A nanobody against a YlxR domain-containing protein

A tryptophan on a helix is the landmark of this site on the target, a YlxR domain-containing protein from the Terrabacteria group. The binder is a nanobody of 124 residues. Structures and outcomes alike are computed rather than measured, each effect coming from a comparison of predicted interfaces.

Target: MKPNYRRCISCRKVGLKQDFWRIVRVFPSGKVQLDEGMGRSAYICPQVTCLQAANKKNRLGRSLQASVPEALYQTLWQRLAPSHHQNQIPG

Starting nanobody: DVQLVESGGGLVQPGGSLRLSCAASGFTSSILLMSWFRQAPGKEREFIGAIIWGDGTTYYAVSEKGRFTISRDNSKNTLYLQMNSLRPEDTAVYYCAAVVDPYRPPPGRNLAYWGQGTLVTVSS

Predicted structure:
Amino acid sequence: MKPNYRRCISCRKVGLKQDFWRIVRVFPSGKVQLDEGMGRSAYICPQVTCLQAANKKNRLGRSLQASVPEALYQTLWQRLAPSHHQNQIPG
Amino acid sequence: DVQLVESGGGLVQPGGSLRLSCAASGFTSSILLMSWFRQAPGKEREFIGAIIWGDGTTYYAVSEKGRFTISRDNSKNTLYLQMNSLRPEDTAVYYCAAVVDPYRPPPGRNLAYWGQGTLVTVSS
């Protein structure tokens, strides 16, 4: 796999690493967090089906070999909706 | 045209209940997820919870204490929010949102639609 490419843990699609959400178990603390940090990482497509599969099957916990806070999943669910207004904006 | 229309808001006394509805119409792509948010004056929009449209699985904000219940009626294409034991701090405009997936969008983005909101005021 090319150096800047990653694979979604749910659907296995390969793409550029900026095309995914990154979840990291930070070395050496072991804290599991979003986006930032150095350590073991997992990547998910920013899509409902990929997040649902990861959540239901504990794909993040298995991939990171760590417990994943429920708050982290709630943050990802919130991200799915908030940055787009595809219908008309209320006046 | 795609529309999400919230209804059921109004004035209610502390301790009361309301059921909000969000009717979805005009969608040509499959709805994958619907969600409820609220925004109180001067605050950021706050996530309440979501429901996976296909199987009915719900996810609630960690701060949710079980006073609110999300449900859906597939035959009416309508999302519901049952709110019980209402408090003055629940006063906000309540919004529904729908996420569709007509294709694989660029990462970090999903195609989402928002309703115009329904006002809930909790006051004696």
């Amino acid at each position: 796999m090319k150096p800047n490419y990653r694979r979604c843990i749910s659907c296995r699609k390969v793409g550029l690493k900026q095309d995914f959400w990154r979840i990291v178990r930070v070395f050496p603390s072991g804290k599991v967090q979003l986006d930032e940090g150095m350590g073991r990482s997992a990547y998910i497509c920013p899509q409902v089906t990929c997040l649902q599969a990861a959540n239901k099957k504990n794909r993040l916990g298995r991939s990171l070999q760590a417990s994943v806070p429920e708050a982290l999943y709630q943050t990802l669910w919130q991200r799915l909706a908030p940055s787009h207004h595809q219908n008309q904006i209320p006046g | 045209d795609v529309q999400l229309v919230e209804s059921g808001g109004g004035l209610v006394q502390p301790g009361g209940s309301l059921r909000l509805s969000c009717a979805a119409s005009g969608f040509t792509s499959s709805i994958l997820l619907m969600s409820w948010f609220r925004q109180a004056p001067g605050k950021e929009r706050e996530f309440i919870g979501a429901i996976i449209w296909g199987d009915g699985t719900t996810y609630y904000a960690v701060s949710e204490k079980g006073r609110f219940t999300i449900s859906r009626d597939n035959s009416k294409n309508t999302l519901y929010l049952q709110m019980n034991s209402l408090r003055p701090e629940d006063t906000a405009v309540y919004y529904c949102a729908a996420v569709v997936d007509p294709y694989r969008p660029p990462p970090g983005r999903n195609l989402a639609y928002w309703g115009q909101g329904t006002l809930v005021t909790v006051s004696s």

Numbering is sequential along each chain, with no antibody scheme. At the start, nanobody residues L33, I52 and Y59 gather around that tryptophan, W77, while framework residues F37 and F47 rest against the target's Q78. Each mutant is made from the template, meaning the best design so far.

1. L111S puts a small polar side chain in place of a CDR3 leucine that has no lasting contact with the target. Against the template, its predicted binding is judged about equivalent, and leucine stays. The nanobody shifts, but serine finds no steady partner either, which may be why the exchange matters little.

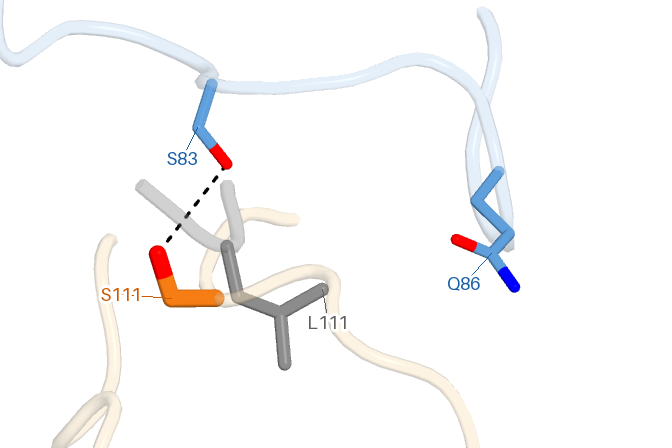
L111S near target S83 and Q86, with the old side chain gray, the new one orange and target residues blue. These views use one predicted model apiece and draw its polar contacts as dashes; some don't hold up in repeat predictions, and the text doesn't count them.

2. T57D places an acid in CDR2, where threonine only grazes the target's Q52 and K56. Once it is introduced, the predicted interaction strengthens, and D57 joins the template. The aspartate hydrogen-bonds to Q52 and forms a salt bridge with K56, as the nanobody's D55 already does. An amide beside a positive charge plausibly suits another carboxylate. Elsewhere, nanobody N110 gains a hydrogen bond to the backbone of target L80.

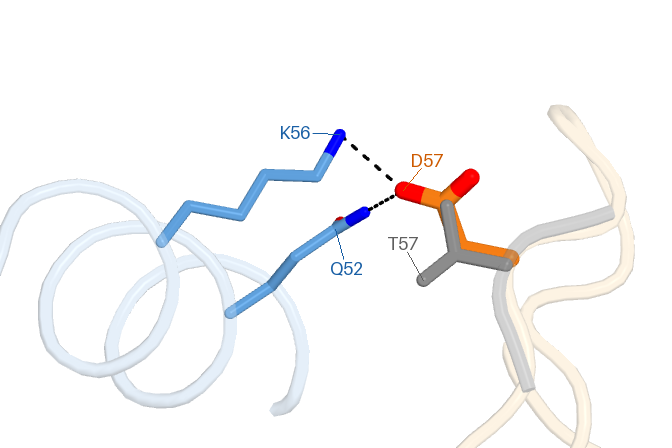
T57D beside target Q52 and K56.

3. N110E lengthens and charges the CDR3 side chain that hydrogen-bonds to the target backbone at P46 and L80. The predicted binding verdict is worse, so asparagine stays. Glutamate lies against target Q47 and V48 instead, bonding to the V48 backbone, while nanobody F37 and V99 lose target Q78 and A81 respectively. A carboxylate cannot donate hydrogen bonds as an amide does, which probably costs it the original arrangement.

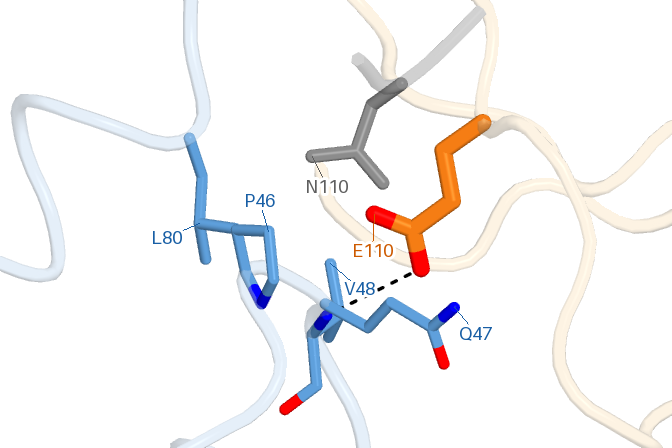
N110E with target P46, Q47, V48 and L80, the old binder superimposed on the new pose.

4. A97L enlarges an alanine at the base of CDR3 that just brushes the target's A81. As far as predicted binding goes, it is strongly detrimental and is dropped. The mutant cannot be placed reliably on the target, so there are no new contacts to interpret. Lack of room for leucine is only a guess.

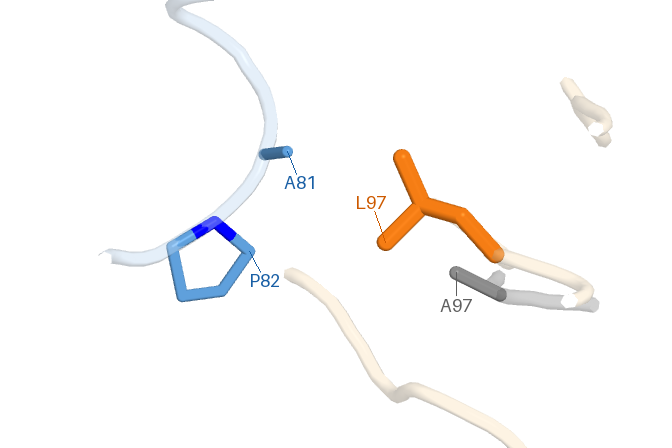
A97L near target A81 and P82.

5. G108L adds a hydrophobic side chain to a CDR3 glycine in faint contact with target D19 and P46. Its computed binding is judged about equal to the template's, and glycine remains. Leucine leans on target K13, D19 and P46, and its backbone hydrogen-bonds to Q47. However, nanobody N110 loses its bond to target L80, so gain and loss may cancel.

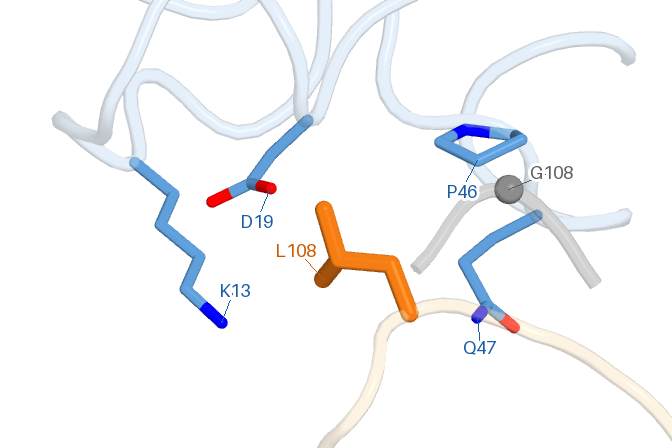
G108L with target K13, D19, P46 and Q47, the old binder superimposed on the new pose.

6. I52V trims a carbon from the CDR2 residue resting on target Q52 and W77. With valine in place, the modelled interaction strengthens, and V52 is carried forward alongside D57. Valine keeps the same partners, while nanobody N110 loses its bond to target P46. The contacts do not explain the gain, though the shorter side chain may fit more comfortably.

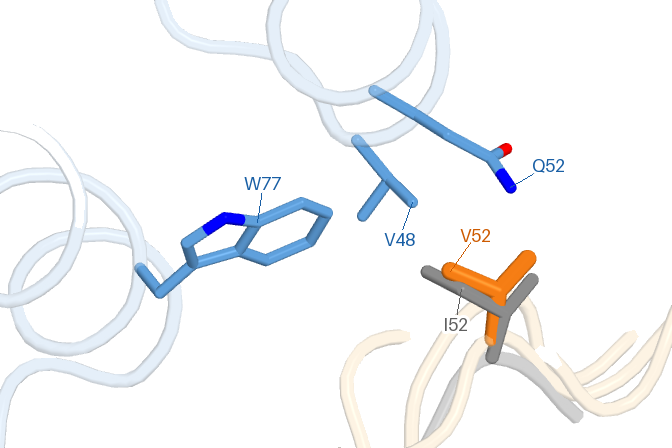
I52V among target V48, Q52 and W77.

7. N110R brings a long, positive side chain to an asparagine that, in this template, only skims target P46, Q47 and L80. The verdict on predicted binding is worse, and the template stands. Arginine makes only glancing contact with target Q88, and the nanobody moves, parting its F37 from target Q78 and its V99 from A81. Arginine may be too long for this spot.

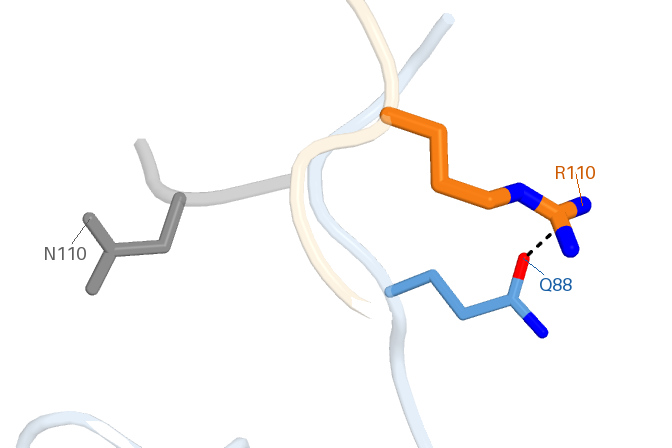
N110R near target Q88, the old binder superimposed on the new pose.

8. P106G replaces a rigid CDR3 proline, which has no steady target partner, with flexible glycine. For predicted binding it is highly beneficial, and G106 joins D57 and V52 in the template. Glycine makes a main-chain hydrogen bond with the backbone of target D19, and nanobody Y103 settles against target P46 and Q47. Nanobody V62 takes over from F47 and A61 at target Q74, while nanobody L32 leaves target V48. Glycine probably lets the loop adopt a shape that proline's ring forbids.

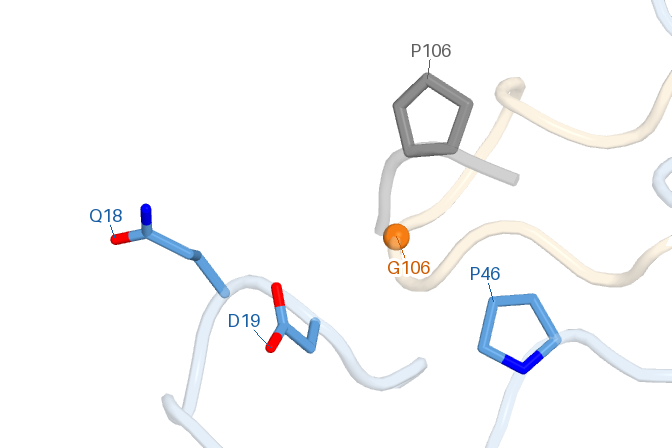
P106G with target Q18, D19 and P46, the old binder superimposed on the new pose.

9. N110E returns on the new template, where asparagine bonds to the backbone of target P46 and L80 and touches P82. Its predicted binding is judged far worse, and it is not kept. Glutamate again turns to target Q47 and V48. The nanobody repositions, and although its L32 and W114 gain contacts, its V99 and Y103 come away from the target. The missing amide is again a likely cause.

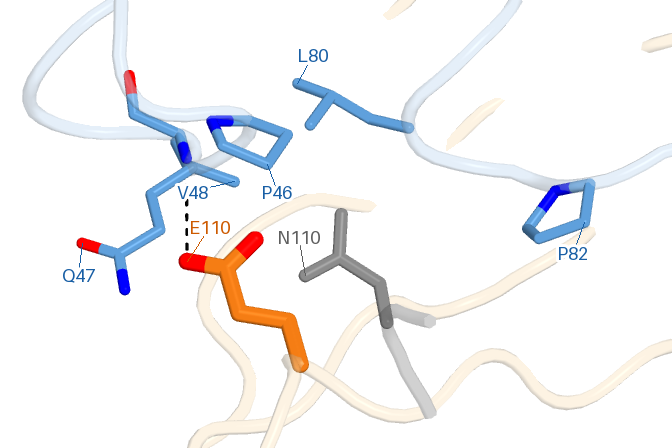
N110E among target P46, Q47, V48, L80 and P82.

10. A112N puts a larger, polar group on a CDR3 alanine that lightly touches target A81, P82 and N87. Once it is introduced, the predicted interaction weakens sharply, so alanine stays. Asparagine merely grazes target L80, P82 and S83, and the displaced nanobody loses contacts made by its F37, V99 and Y103. The extra bulk seems to act as a wedge.

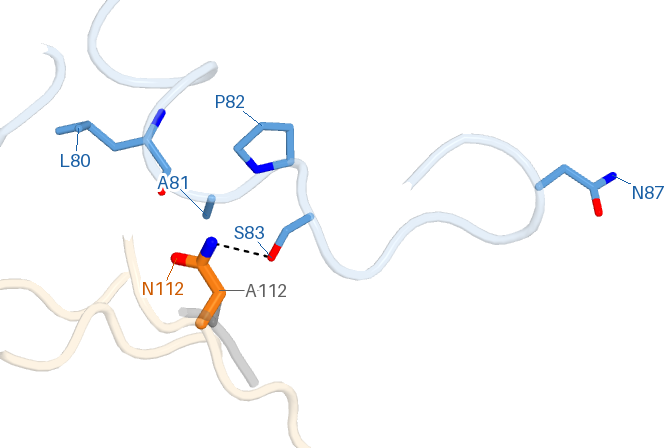
A112N near target L80, A81, P82, S83 and N87.

11. L111I moves the branch point of a CDR3 side chain with no persistent target contact. The computed binding verdict is worse, and leucine is retained. Isoleucine has no steady partner either. Nanobody F47, A61 and V99 gain contacts, but its Y103 leaves target P46 and Q47, and its P105 leaves D19. Since serine was tolerated in the starting design, branching next to the backbone may be what disturbs the present loop.

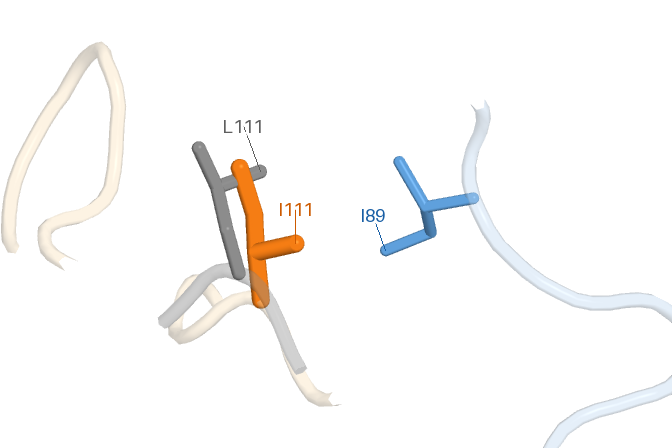
L111I near target I89.

12. N110F substitutes an aromatic ring for the amide that bridges the target backbone at P46 and L80. As far as predicted binding goes, it is very detrimental and is discarded. The ring lies against target P46, R79, L80 and P82, but the hydrogen bonds vanish and nanobody Y103 disengages. Hydrophobic contact apparently cannot replace those bonds.

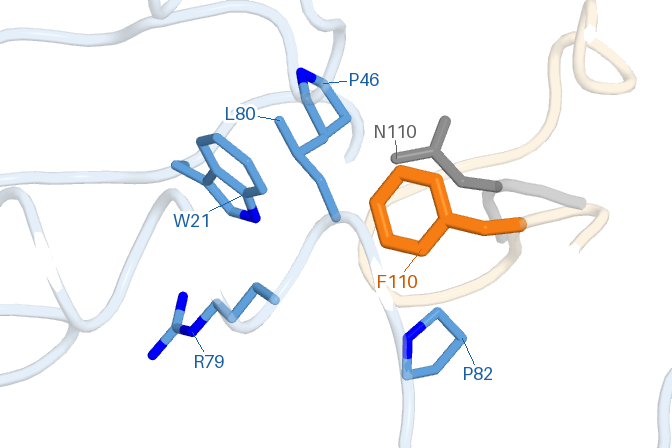
N110F among target W21, P46, R79, L80 and P82.

13. P107H changes the CDR3 proline nestled against target D19, F20, W21 and P46. Set against the template, its modelled binding is judged far worse, and proline stays. Histidine holds no steady contact, and nanobody Y103 and V62 lose contacts too. Proline's compact ring probably both fits this partly aromatic patch and shapes the loop.

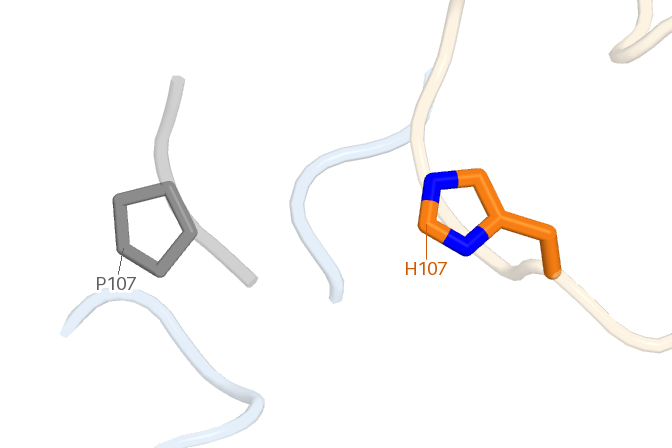
P107H, the old binder superimposed on the new pose.

14. A112M puts a long, nonpolar side chain where alanine brushes target A81, P82 and N87. With methionine present, the predicted interaction weakens greatly, and the template is unchanged. Methionine rests on A81, but the nanobody shifts, its F37 leaving target Q78 and its Y59 leaving Q52 and N55. Taken with A112N, this points to size more than polarity.

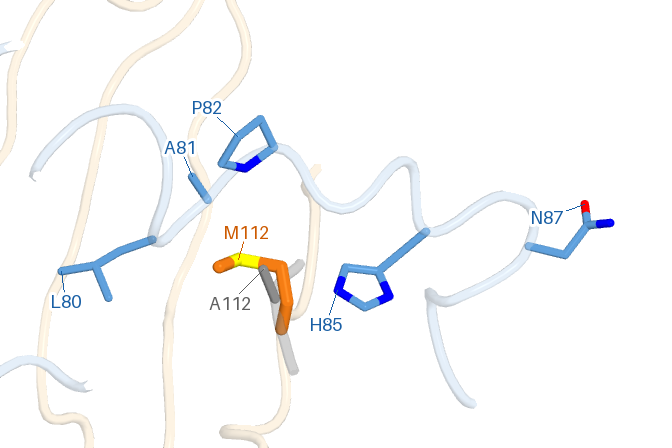
A112M near target L80, A81, P82, H85 and N87.

15. P105R places a positive charge where a CDR3 proline rests against the target's acidic D19. The verdict on predicted binding is far worse, so proline is kept. Arginine forms no salt bridge or other lasting contact. The nanobody moves, its G106 loses the backbone bond to D19, and its Y103 comes away. Proline's hold on the loop's shape likely matters more than a possible charge pair.

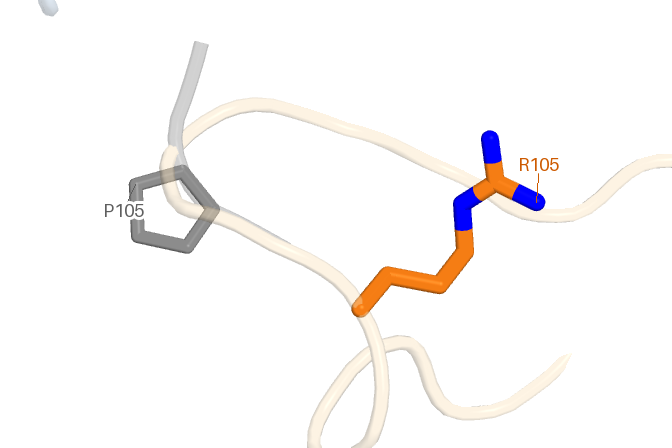
P105R, the old binder superimposed on the new pose.

16. V52L lengthens the CDR2 side chain sitting against target V48, Q52 and W77. For predicted binding it is severely detrimental, and valine remains. No dependable arrangement of the complex emerges, so contacts offer no explanation. Isoleucine is the same size as leucine and was accommodated earlier, which suggests that this spot prefers branching next to the backbone.

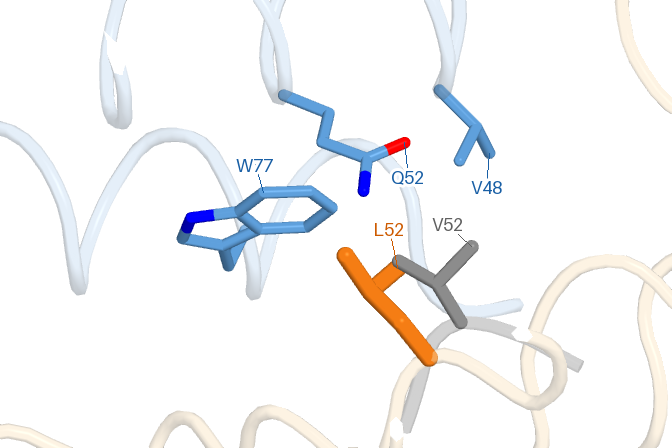
V52L among target V48, Q52 and W77.

17. G106Y adds a bulky ring to the glycine whose backbone bonds to target D19. Its predicted binding is judged worse than the template's, and glycine stays. Tyrosine finds no stable partner, and nanobody Y103 and P105 lose their contacts, despite gains at its L32, V99 and L111. Like proline, tyrosine may disfavor the turn that glycine allows.

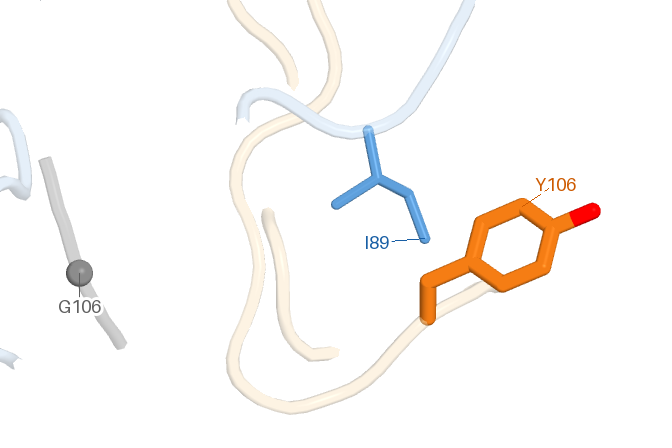
G106Y near target I89, the old binder superimposed on the new pose.

18. G108M gives a long side chain to a glycine that now just grazes target P82. Once it is introduced, the computed interaction weakens markedly, and it is not carried forward. Methionine scarcely reaches target Q47, the nanobody resettles, and its Y103 and P105 lose their hold. Leucine was neutral here before P106G, so the reshaped loop may depend on this glycine, though both side chain and template differ between those mutants.

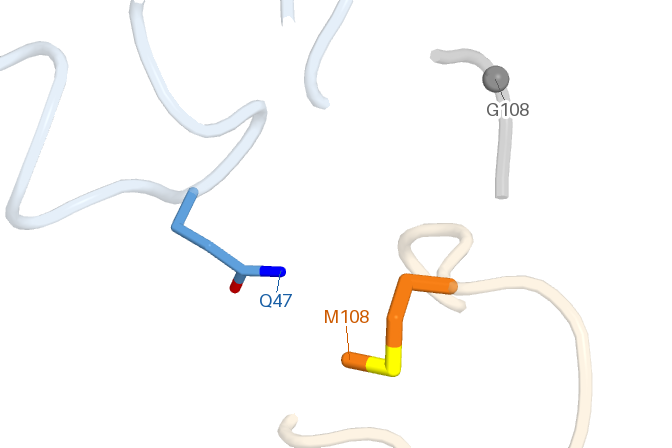
G108M near target Q47, the old binder superimposed on the new pose.

The best design is I52V+T57D+P106G, the product of mutant 8. It is predicted to bind far better than the starting nanobody, and its interface is modelled with confidence.

Final nanobody: DVQLVESGGGLVQPGGSLRLSCAASGFTSSILLMSWFRQAPGKEREFIGAIVWGDGDTYYAVSEKGRFTISRDNSKNTLYLQMNSLRPEDTAVYYCAAVVDPYRPGPGRNLAYWGQGTLVTVSS

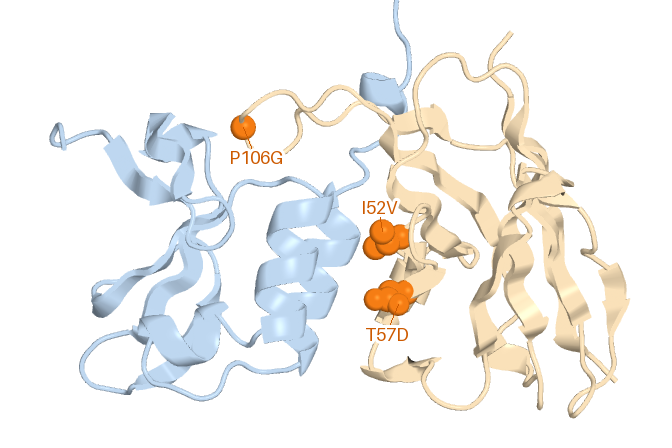
The whole final complex, with the target pale blue, the nanobody pale orange and the side chains that differ from the start as orange spheres.

Against this target, the predictions favor hydrophobic and aromatic cover for W77, supplied by nanobody L33, F47, V52 and Y59, with compact valine the best residue tried at 52. Beside it, target Q52 and K56 suit aspartates at nanobody positions 55 and 57. The framework contributes too: its F37 and W114 lie along the target between Q78 and H84, its Y60 and V62 bond to Q74 through their backbones, and its K65 pairs with E70.

In CDR3, the predictions favor prolines at 105 and 107 and glycines at 106 and 108. That loop meets target D19 to W21, with nanobody Y103 against target P46 and Q47. Nanobody position 110 does best with asparagine, a short neutral amide that bonds to the target backbone. The things to avoid in the nanobody are charge or an aromatic ring at 110, added bulk at 97 or 112, leucine at 52 and isoleucine at 111. Even a loop residue with no steady contact of its own can alter how its neighbors are predicted to meet the target.